# Fitting an antibody to a DUF2140 domain-containing protein

The site on this DUF2140 domain-containing protein poses a mixed chemical problem. Its strands present acidic, basic and neutral polar side chains alongside a methionine, so an antibody Fv must accommodate both charges and compensate for the water it displaces. All structures and binding outcomes here are computed, not measured.

Target sequence: MLDKFKQKFNEISKNGVTVPIKPVMLEQLIKRQSGQKDIKVEITTGHLNIRGTTDKNISYMISLKPIHMEKRMIIFEIESLNPTDMNKDEIKILNSPPFSDSTNQTVKMDFNSWDIVKKIPVGKIKSYEMNDGTIKLTLSL

Starting Fv: VH: QVQLQESGPGLVKPSQTLSLTCSFSGFSLSTQDVGVGWIRQPSGKGLEWLAHIDWDDSPHYNPSLKSRLTISKDTSKNQVSLKITSVTAADTAVYFCARLHSAFRGFKSWGQGTLVTVSS VL: DIQMTQSTSSLSASVGDRVTITCRASQSVSKVLNWYQQKPGKAVKLLIYWASFLYSGVPSRFSGSGSGTDYTLTISSLQQEDFATYFCQQSSSLPWTFGQGTKLEIK

Folding the sequences together gives this model.
Amino acid sequence: MLDKFKQKFNEISKNGVTVPIKPVMLEQLIKRQSGQKDIKVEITTGHLNIRGTTDKNISYMISLKPIHMEKRMIIFEIESLNPTDMNKDEIKILNSPPFSDSTNQTVKMDFNSWDIVKKIPVGKIKSYEMNDGTIKLTLSL
Amino acid sequence: QVQLQESGPGLVKPSQTLSLTCSFSGFSLSTQDVGVGWIRQPSGKGLEWLAHIDWDDSPHYNPSLKSRLTISKDTSKNQVSLKITSVTAADTAVYFCARLHSAFRGFKSWGQGTLVTVSS
Amino acid sequence: DIQMTQSTSSLSASVGDRVTITCRASQSVSKVLNWYQQKPGKAVKLLIYWASFLYSGVPSRFSGSGSGTDYTLTISSLQQEDFATYFCQQSSSLPWTFGQGTKLEIK
Repeated sequence: MLDKFKQKFNEISKNGVTVPIKPVMLEQLIKRQSGQKDIKVEITTGHLNIRGTTDKNISYMISLKPIHMEKRMIIFEIESLNPTDMNKDEIKILNSPPFSDSTNQTVKMDFNSWDIVKKIPVGKIKSYEMNDGTIKLTLSL
Repeated sequence: QVQLQESGPGLVKPSQTLSLTCSFSGFSLSTQDVGVGWIRQPSGKGLEWLAHIDWDDSPHYNPSLKSRLTISKDTSKNQVSLKITSVTAADTAVYFCARLHSAFRGFKSWGQGTLVTVSS
Repeated sequence: DIQMTQSTSSLSASVGDRVTITCRASQSVSKVLNWYQQKPGKAVKLLIYWASFLYSGVPSRFSGSGSGTDYTLTISSLQQEDFATYFCQQSSSLPWTFGQGTKLEIK
């Protein structure tokens, strides 16, 4: 038992662990945590796009650009909003997991919001890659 | 890398059925919200949307051609096909296939196009 | 059906110019408005979708704006590679429809 944990720890130290996060995983978590039902997510190279509807039935799209990593979080710049004059406080999904610490300019995404990440016992985000359809996280010490 | 390639007969006689195939790589039609559509362009003219088919097997057709169009997919072969029945000279065009996201509704990646001429 | 009109079919400009291309819809498209670039012998490229969202890999000199029925594509400083035909397209309601195109030519 102890030797198996040491081997797994050494493997994470040397190789890291890569975890894919796909649009459906974000949609499901955001819907469950925020209570919003019409959320759609698109992941492109360099952008995370979210389409939704406010409680006042106003349709919106928000574009998020990753700018920084912190522990098991990625900090995103709020790059674009349609409608452009929408109050960000009306985008309620930004106030619930996986999101946190929303400002006028940025929001954090906490990847420990998914069990597939949370179950990894140690490490932080070493790198991430946003490809068409996937955010790939590499966690290591 | 996403790539799409159209193939078709080049020349078709009037009243026949035009069959087109889009072969693609770098994505799958089993992926949520992925679709493939067909757009055509007659020489010197604008673009006309013909049809698209989504990951959930939902087909959508331009109503001006609806009775003549059939779109289908083969997810295991990464192919989407379009048939146009009873062709006329008005169906002469370059035919494109393109990948789309069904919720964001933009044609993200296009093939190079294939020319189809309808002539007797 | 929603008709898309690009009032200018051809536009001449020089490298470095700021260029604006317009598109009008016959009824509101609720910002579900896309812009494409077409060059002879090349695949068509998506530039802008949802009126103002820049597609991946598109240079930041391209921007889009508009609402309701009136939309614009702007190239802030024209480059040699930007000479092409530009199409707007609405995806608000079926059938999805394109403008007839605006050809941007070297002055």

Numbering is sequential along each chain. Each step makes two substitutions in the running best, initially the starting Fv.

## Heavy Asp33Asn and light Ala51Val

Q: Is this variant predicted to bind more tightly than the running best?

A: No, predicted binding is weaker. Heavy Asp33 forms a salt bridge with target Lys40, though near the like-charged Glu27, while light Ala51 grazes target Asn82. The variant has no reliable pose, but losing the bridge may outweigh any relief from repulsion.

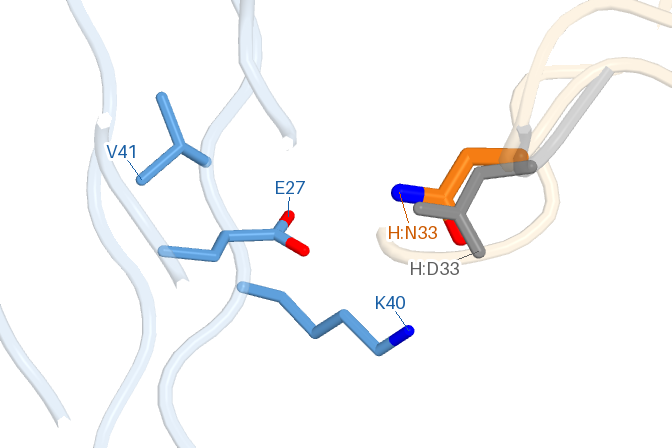
Heavy Asp33Asn overlaid on the earlier pose, with the old side chain gray, the new orange, and target Glu27, Lys40 and Val41 blue. Only one of the repeated predictions is pictured each time, with dashes for its possible hydrogen bonds; the text follows the consensus of the predictions, so the two can differ.

## Heavy Lys108Ala and light Ser52Glu

Q: Is this pair predicted to be an improvement?

A: No, it is a predicted setback, with uncertain geometry. Heavy Lys108 bridges to target Glu42 and Asp132, and light Ser52 brushes target Asn82. Both substitutions make the binder more negative, which may suit those acids poorly.

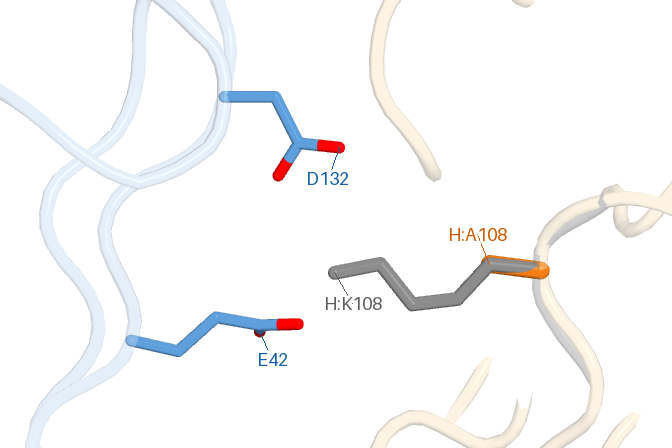
Heavy Lys108Ala overlaid on the earlier pose, with target Glu42 and Asp132.

## Heavy Phe104Arg and light Ser56Thr

Q: What happens to binding with these substitutions?

A: It is predicted to weaken. Heavy Phe104, in CDR-H3, lies against target Lys40, Val41, Glu42, Asn49, Arg51 and Met61. Light Ser56 hydrogen-bonds to target Thr44 and the Thr45 backbone. No dependable pose emerges, but arginine plausibly sacrifices ring packing and brings positive charge near two basic residues.

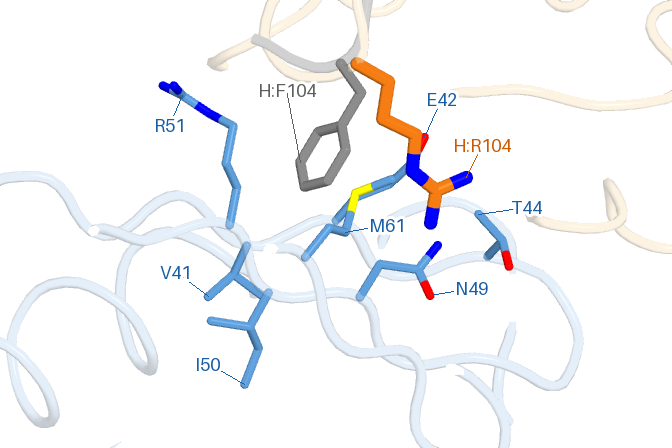
Heavy Phe104Arg overlaid on the earlier pose, with target residues including Glu42, Arg51 and Met61.

## Heavy Asp33Glu and light Tyr49Phe

Q: Should we expect tighter binding from this variant?

A: No, computed binding is weaker. Light Tyr49, a framework residue, hydrogen-bonds to target Glu42 and Asn49, and phenylalanine lacks its hydroxyl. Heavy Glu33 keeps the charge but may be too long to meet target Lys40 well. Without a trustworthy pose, either could be responsible.

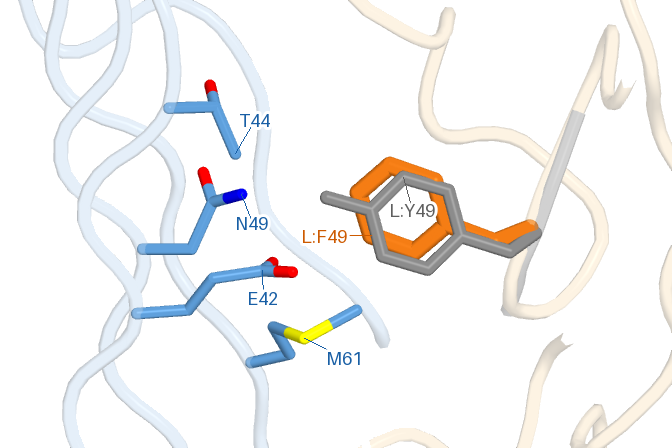
Light Tyr49Phe overlaid on the earlier pose, with target Glu42, Thr44, Asn49 and Met61.

## Light Lys31Asn and light Phe53Ile

Q: Does this pair improve on the running best?

A: Yes, the predicted improvement is large, and both substitutions carry forward. Light Asn31 keeps lysine's hydrogen bond and packing with target Asn82. Light Ile53 retains target Met61 and Ser63 but gives up the ring's contacts with Ile62 and Ser80 through Asn82, while light Ser52 gains a hydrogen bond to Asn82. Smaller side chains may let the loops settle better, though neither substitution can be credited alone.

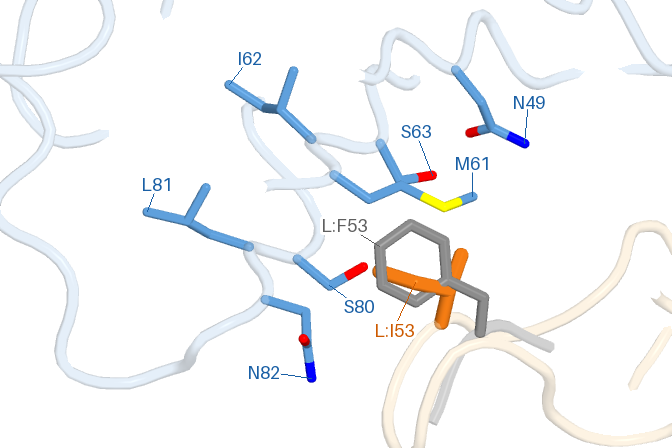
Light Phe53Ile, with target residues including Met61, Ser63 and Asn82.

## Heavy Gln32Glu and heavy Asp33Gly

Q: How does binding respond to these changes?

A: It becomes far weaker in the prediction, which yields no clear pose. In the running best, heavy Gln32 only skims target Lys40, while heavy Asp33 supplies the salt bridge. Glycine removes that carboxylate and may loosen CDR-H1, and an acid next door apparently cannot compensate.

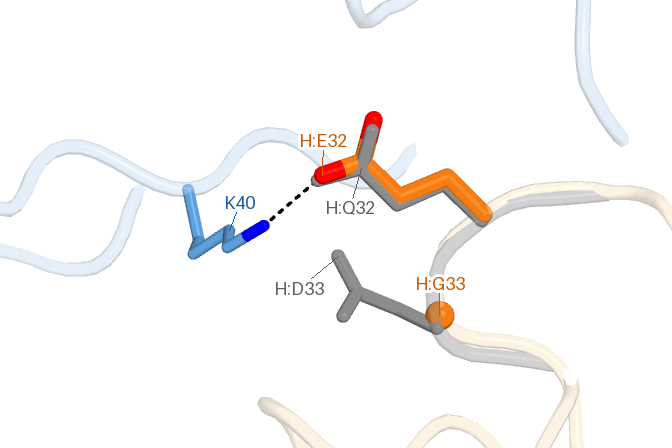
Heavy Gln32Glu and Asp33Gly, with target Lys40.

## Heavy Ala103Trp and light Leu54Tyr

Q: Does this variant bind more tightly than the running best?

A: No, predicted binding is essentially unchanged, so neither substitution is kept. Like alanine, heavy Trp103 rests on target Lys40 and hydrogen-bonds through its backbone to Arg51, so the ring seems to add little. Light Tyr54 makes glancing contact with target His47, Glu79 and Ser80, where leucine had no steady partner, and light Ser56 loses its bond to target Thr44.

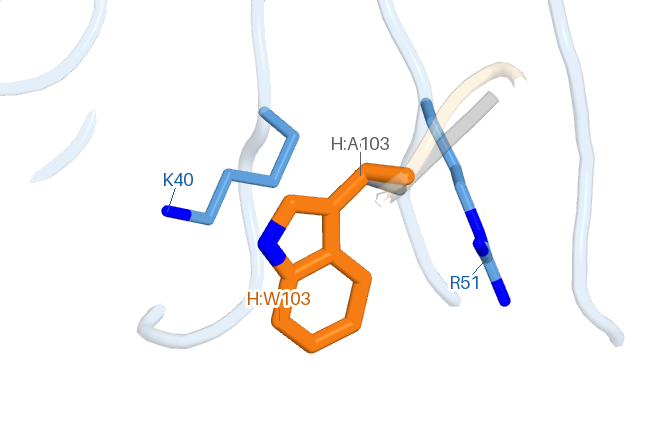
Heavy Ala103Trp, with target Lys40 and Arg51.

## Light Tyr49Val and light Ser56Leu

Q: Is an improvement expected from this pair?

A: No, a large decline is predicted. Light Tyr49 hydrogen-bonds to target Glu42 and Asn49, and light Ser56 to target Thr44, His47 and the Thr45 backbone. The variant cannot be placed reliably, but its hydrocarbon side chains can make none of these bonds, a likely cost.

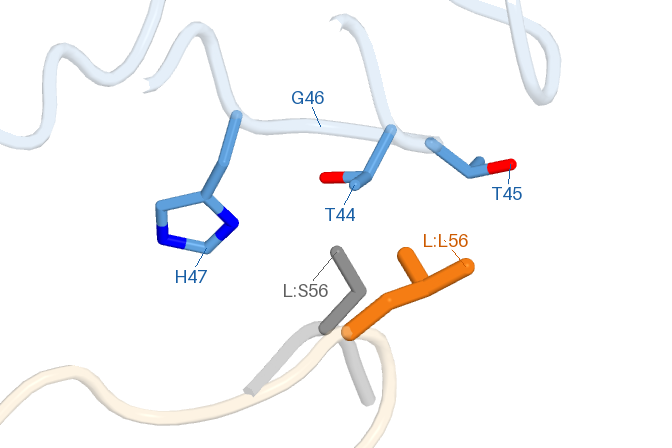
Light Ser56Leu, with target Thr44, Thr45, Gly46 and His47.

## Heavy Asp33Tyr and heavy Phe104Ile

Q: What happens if we make these two substitutions?

A: Modelled binding gets much weaker, leaving the pose unresolved. Tyrosine cannot reproduce the salt bridge to target Lys40, and branched isoleucine probably covers the strands less well than a flat ring. Their separate costs are unknown.

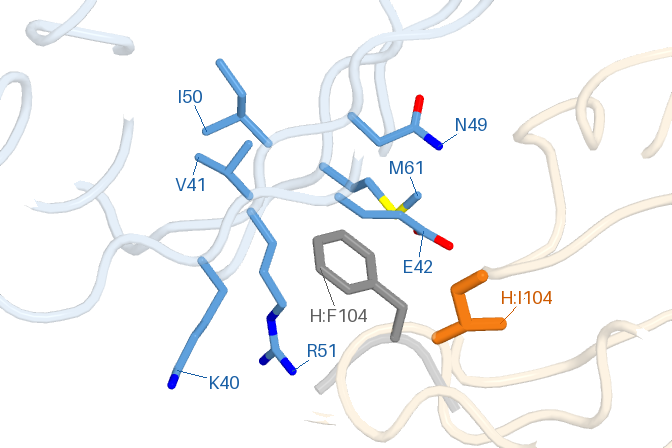
Heavy Phe104Ile overlaid on the earlier pose, with target residues including Lys40, Arg51 and Met61.

## Heavy Phe104Gln and light Ser56Leu

Q: Is binding predicted to tighten with this variant?

A: No, it is predicted to be far weaker. Glutamine puts a polar amide where the ring packed, and leucine removes the hydroxyl facing target Thr44 and His47. Both may be mismatches, although the new contacts are uncertain.

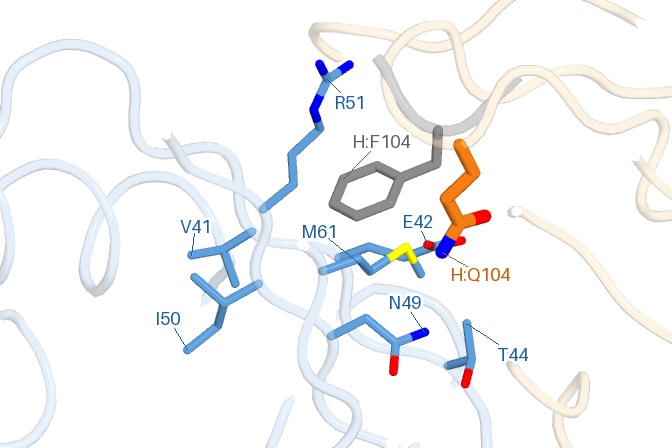
Heavy Phe104Gln overlaid on the earlier pose, with target residues including Val41, Asn49 and Met61.

## Heavy Phe104Leu and light Ser56Thr

Q: Would this pair be an improvement on the running best?

A: No, it is a large step backward in predicted binding, with no credible pose. Leucine stays hydrophobic and threonine keeps a hydroxyl, which suggests that shape matters as well as chemical class at one or both positions.

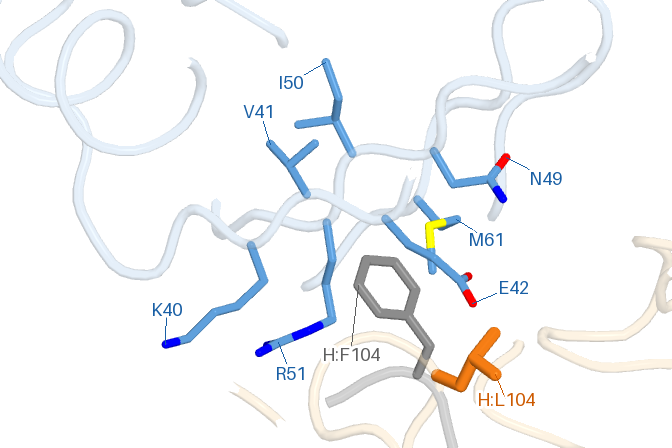
Heavy Phe104Leu, with target residues including Lys40, Glu42 and Arg51.

## Heavy Gly106Tyr and light Ser52Asn

Q: What do these substitutions do to binding?

A: Predicted binding improves, and both join the running best. Heavy Gly106 had no steady contact, whereas tyrosine lies against target Glu42 and hydrogen-bonds to it. Light Asn52 trades serine's bond to target Asn82 for faint contact with Ser80 and Asn82.

Elsewhere, heavy Lys108 loses its bridge to target Glu42, light Tyr49 its packing with target Met61, and light Ser56 its bond to target Thr44. The new tyrosine may outweigh these losses, but it is not tested alone.

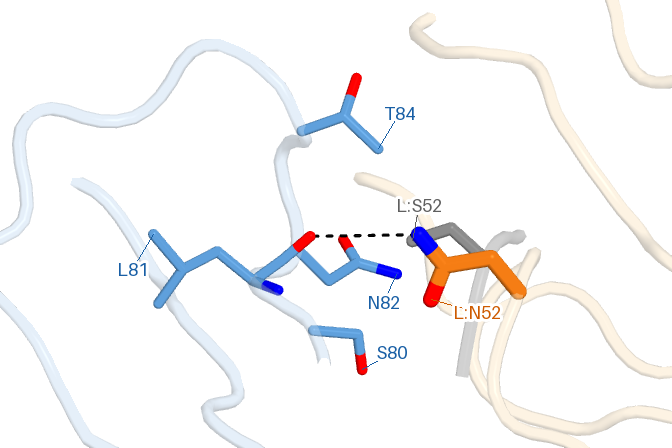
Light Ser52Asn, with target Ser80, Leu81, Asn82 and Thr84.

## Light Trp50Ile and light Ser56Gly

Q: Does this variant hold the target more tightly?

A: No, computed binding is far weaker, and the pose is undetermined. Light Trp50 covers target Arg51 and Met61, with a backbone hydrogen bond to Asn82. Since light Ser56 now only grazes target Thr44 and Thr45, losing the broad indole seems the likelier cause, though glycine could also loosen CDR-L2.

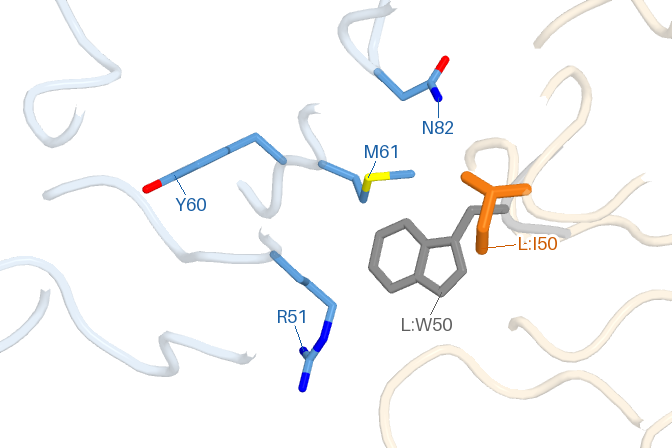
Light Trp50Ile, with target Arg51, Tyr60, Met61 and Asn82.

## Heavy His101Ala and light Ser91Gly

Q: Is this pair predicted to improve on the running best?

A: Yes, it is a predicted improvement, and both are kept. Heavy His101 presses against target Glu42, which alanine scarcely reaches. Light position 91 has no steady contact before or after. Heavy Lys108 regains its bridge to target Glu42 and light Asn52 gains a hydrogen bond to target Ser80, while light Tyr49 loses its bond and packing with Glu42. Reduced crowding around that acid is one possible explanation.

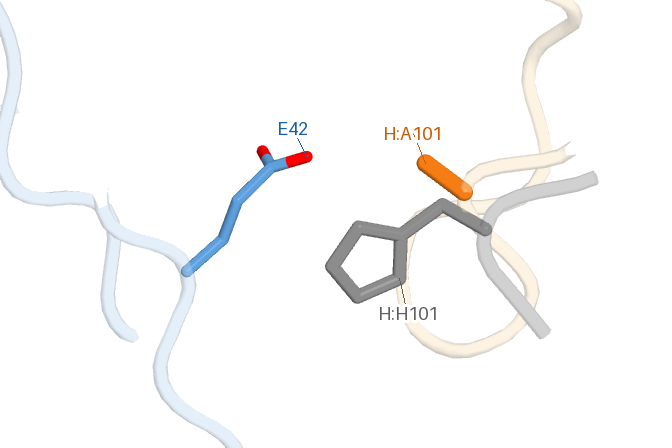
Heavy His101Ala, with target Glu42.

## What this target wants from a binder

The overall best combines heavy His101Ala and Gly106Tyr with light Lys31Asn, Ser52Asn, Phe53Ile and Ser91Gly. It is predicted to bind far better than the start, with a confidently modelled interface.

Final Fv: VH: QVQLQESGPGLVKPSQTLSLTCSFSGFSLSTQDVGVGWIRQPSGKGLEWLAHIDWDDSPHYNPSLKSRLTISKDTSKNQVSLKITSVTAADTAVYFCARLASAFRYFKSWGQGTLVTVSS VL: DIQMTQSTSSLSASVGDRVTITCRASQSVSNVLNWYQQKPGKAVKLLIYWANILYSGVPSRFSGSGSGTDYTLTISSLQQEDFATYFCQQGSSLPWTFGQGTKLEIK

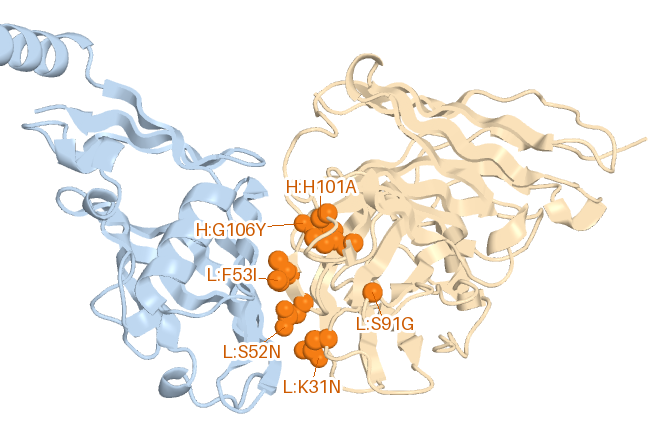
The final complex, with the target pale blue, the binder pale orange and side chains that differ from the start as orange spheres.

The predictions favor aromatic rings at heavy Phe104 and light Trp50, over target Arg51 and Met61, with the smaller hydrophobe light Ile53 alongside. They also favor complementary charges: heavy Asp33 for target Lys40, heavy Arg99 for target Asp132, and heavy Lys108 for both Asp132 and Glu42.

Neutral hydrogen-bonding side chains complete the favored interface. Heavy Tyr106 meets target Glu42, while light Tyr49, Asn31 and Asn52 meet target Asn49, Asn82 and Ser80, respectively. Small residues suffice at heavy 101 and 103 and light 56.

Because every substitution comes paired, these individual preferences are inferences. Within that limit, the predictions argue against replacing the central rings, removing the salt-bridging charges, or exchanging interface hydroxyls for hydrocarbon.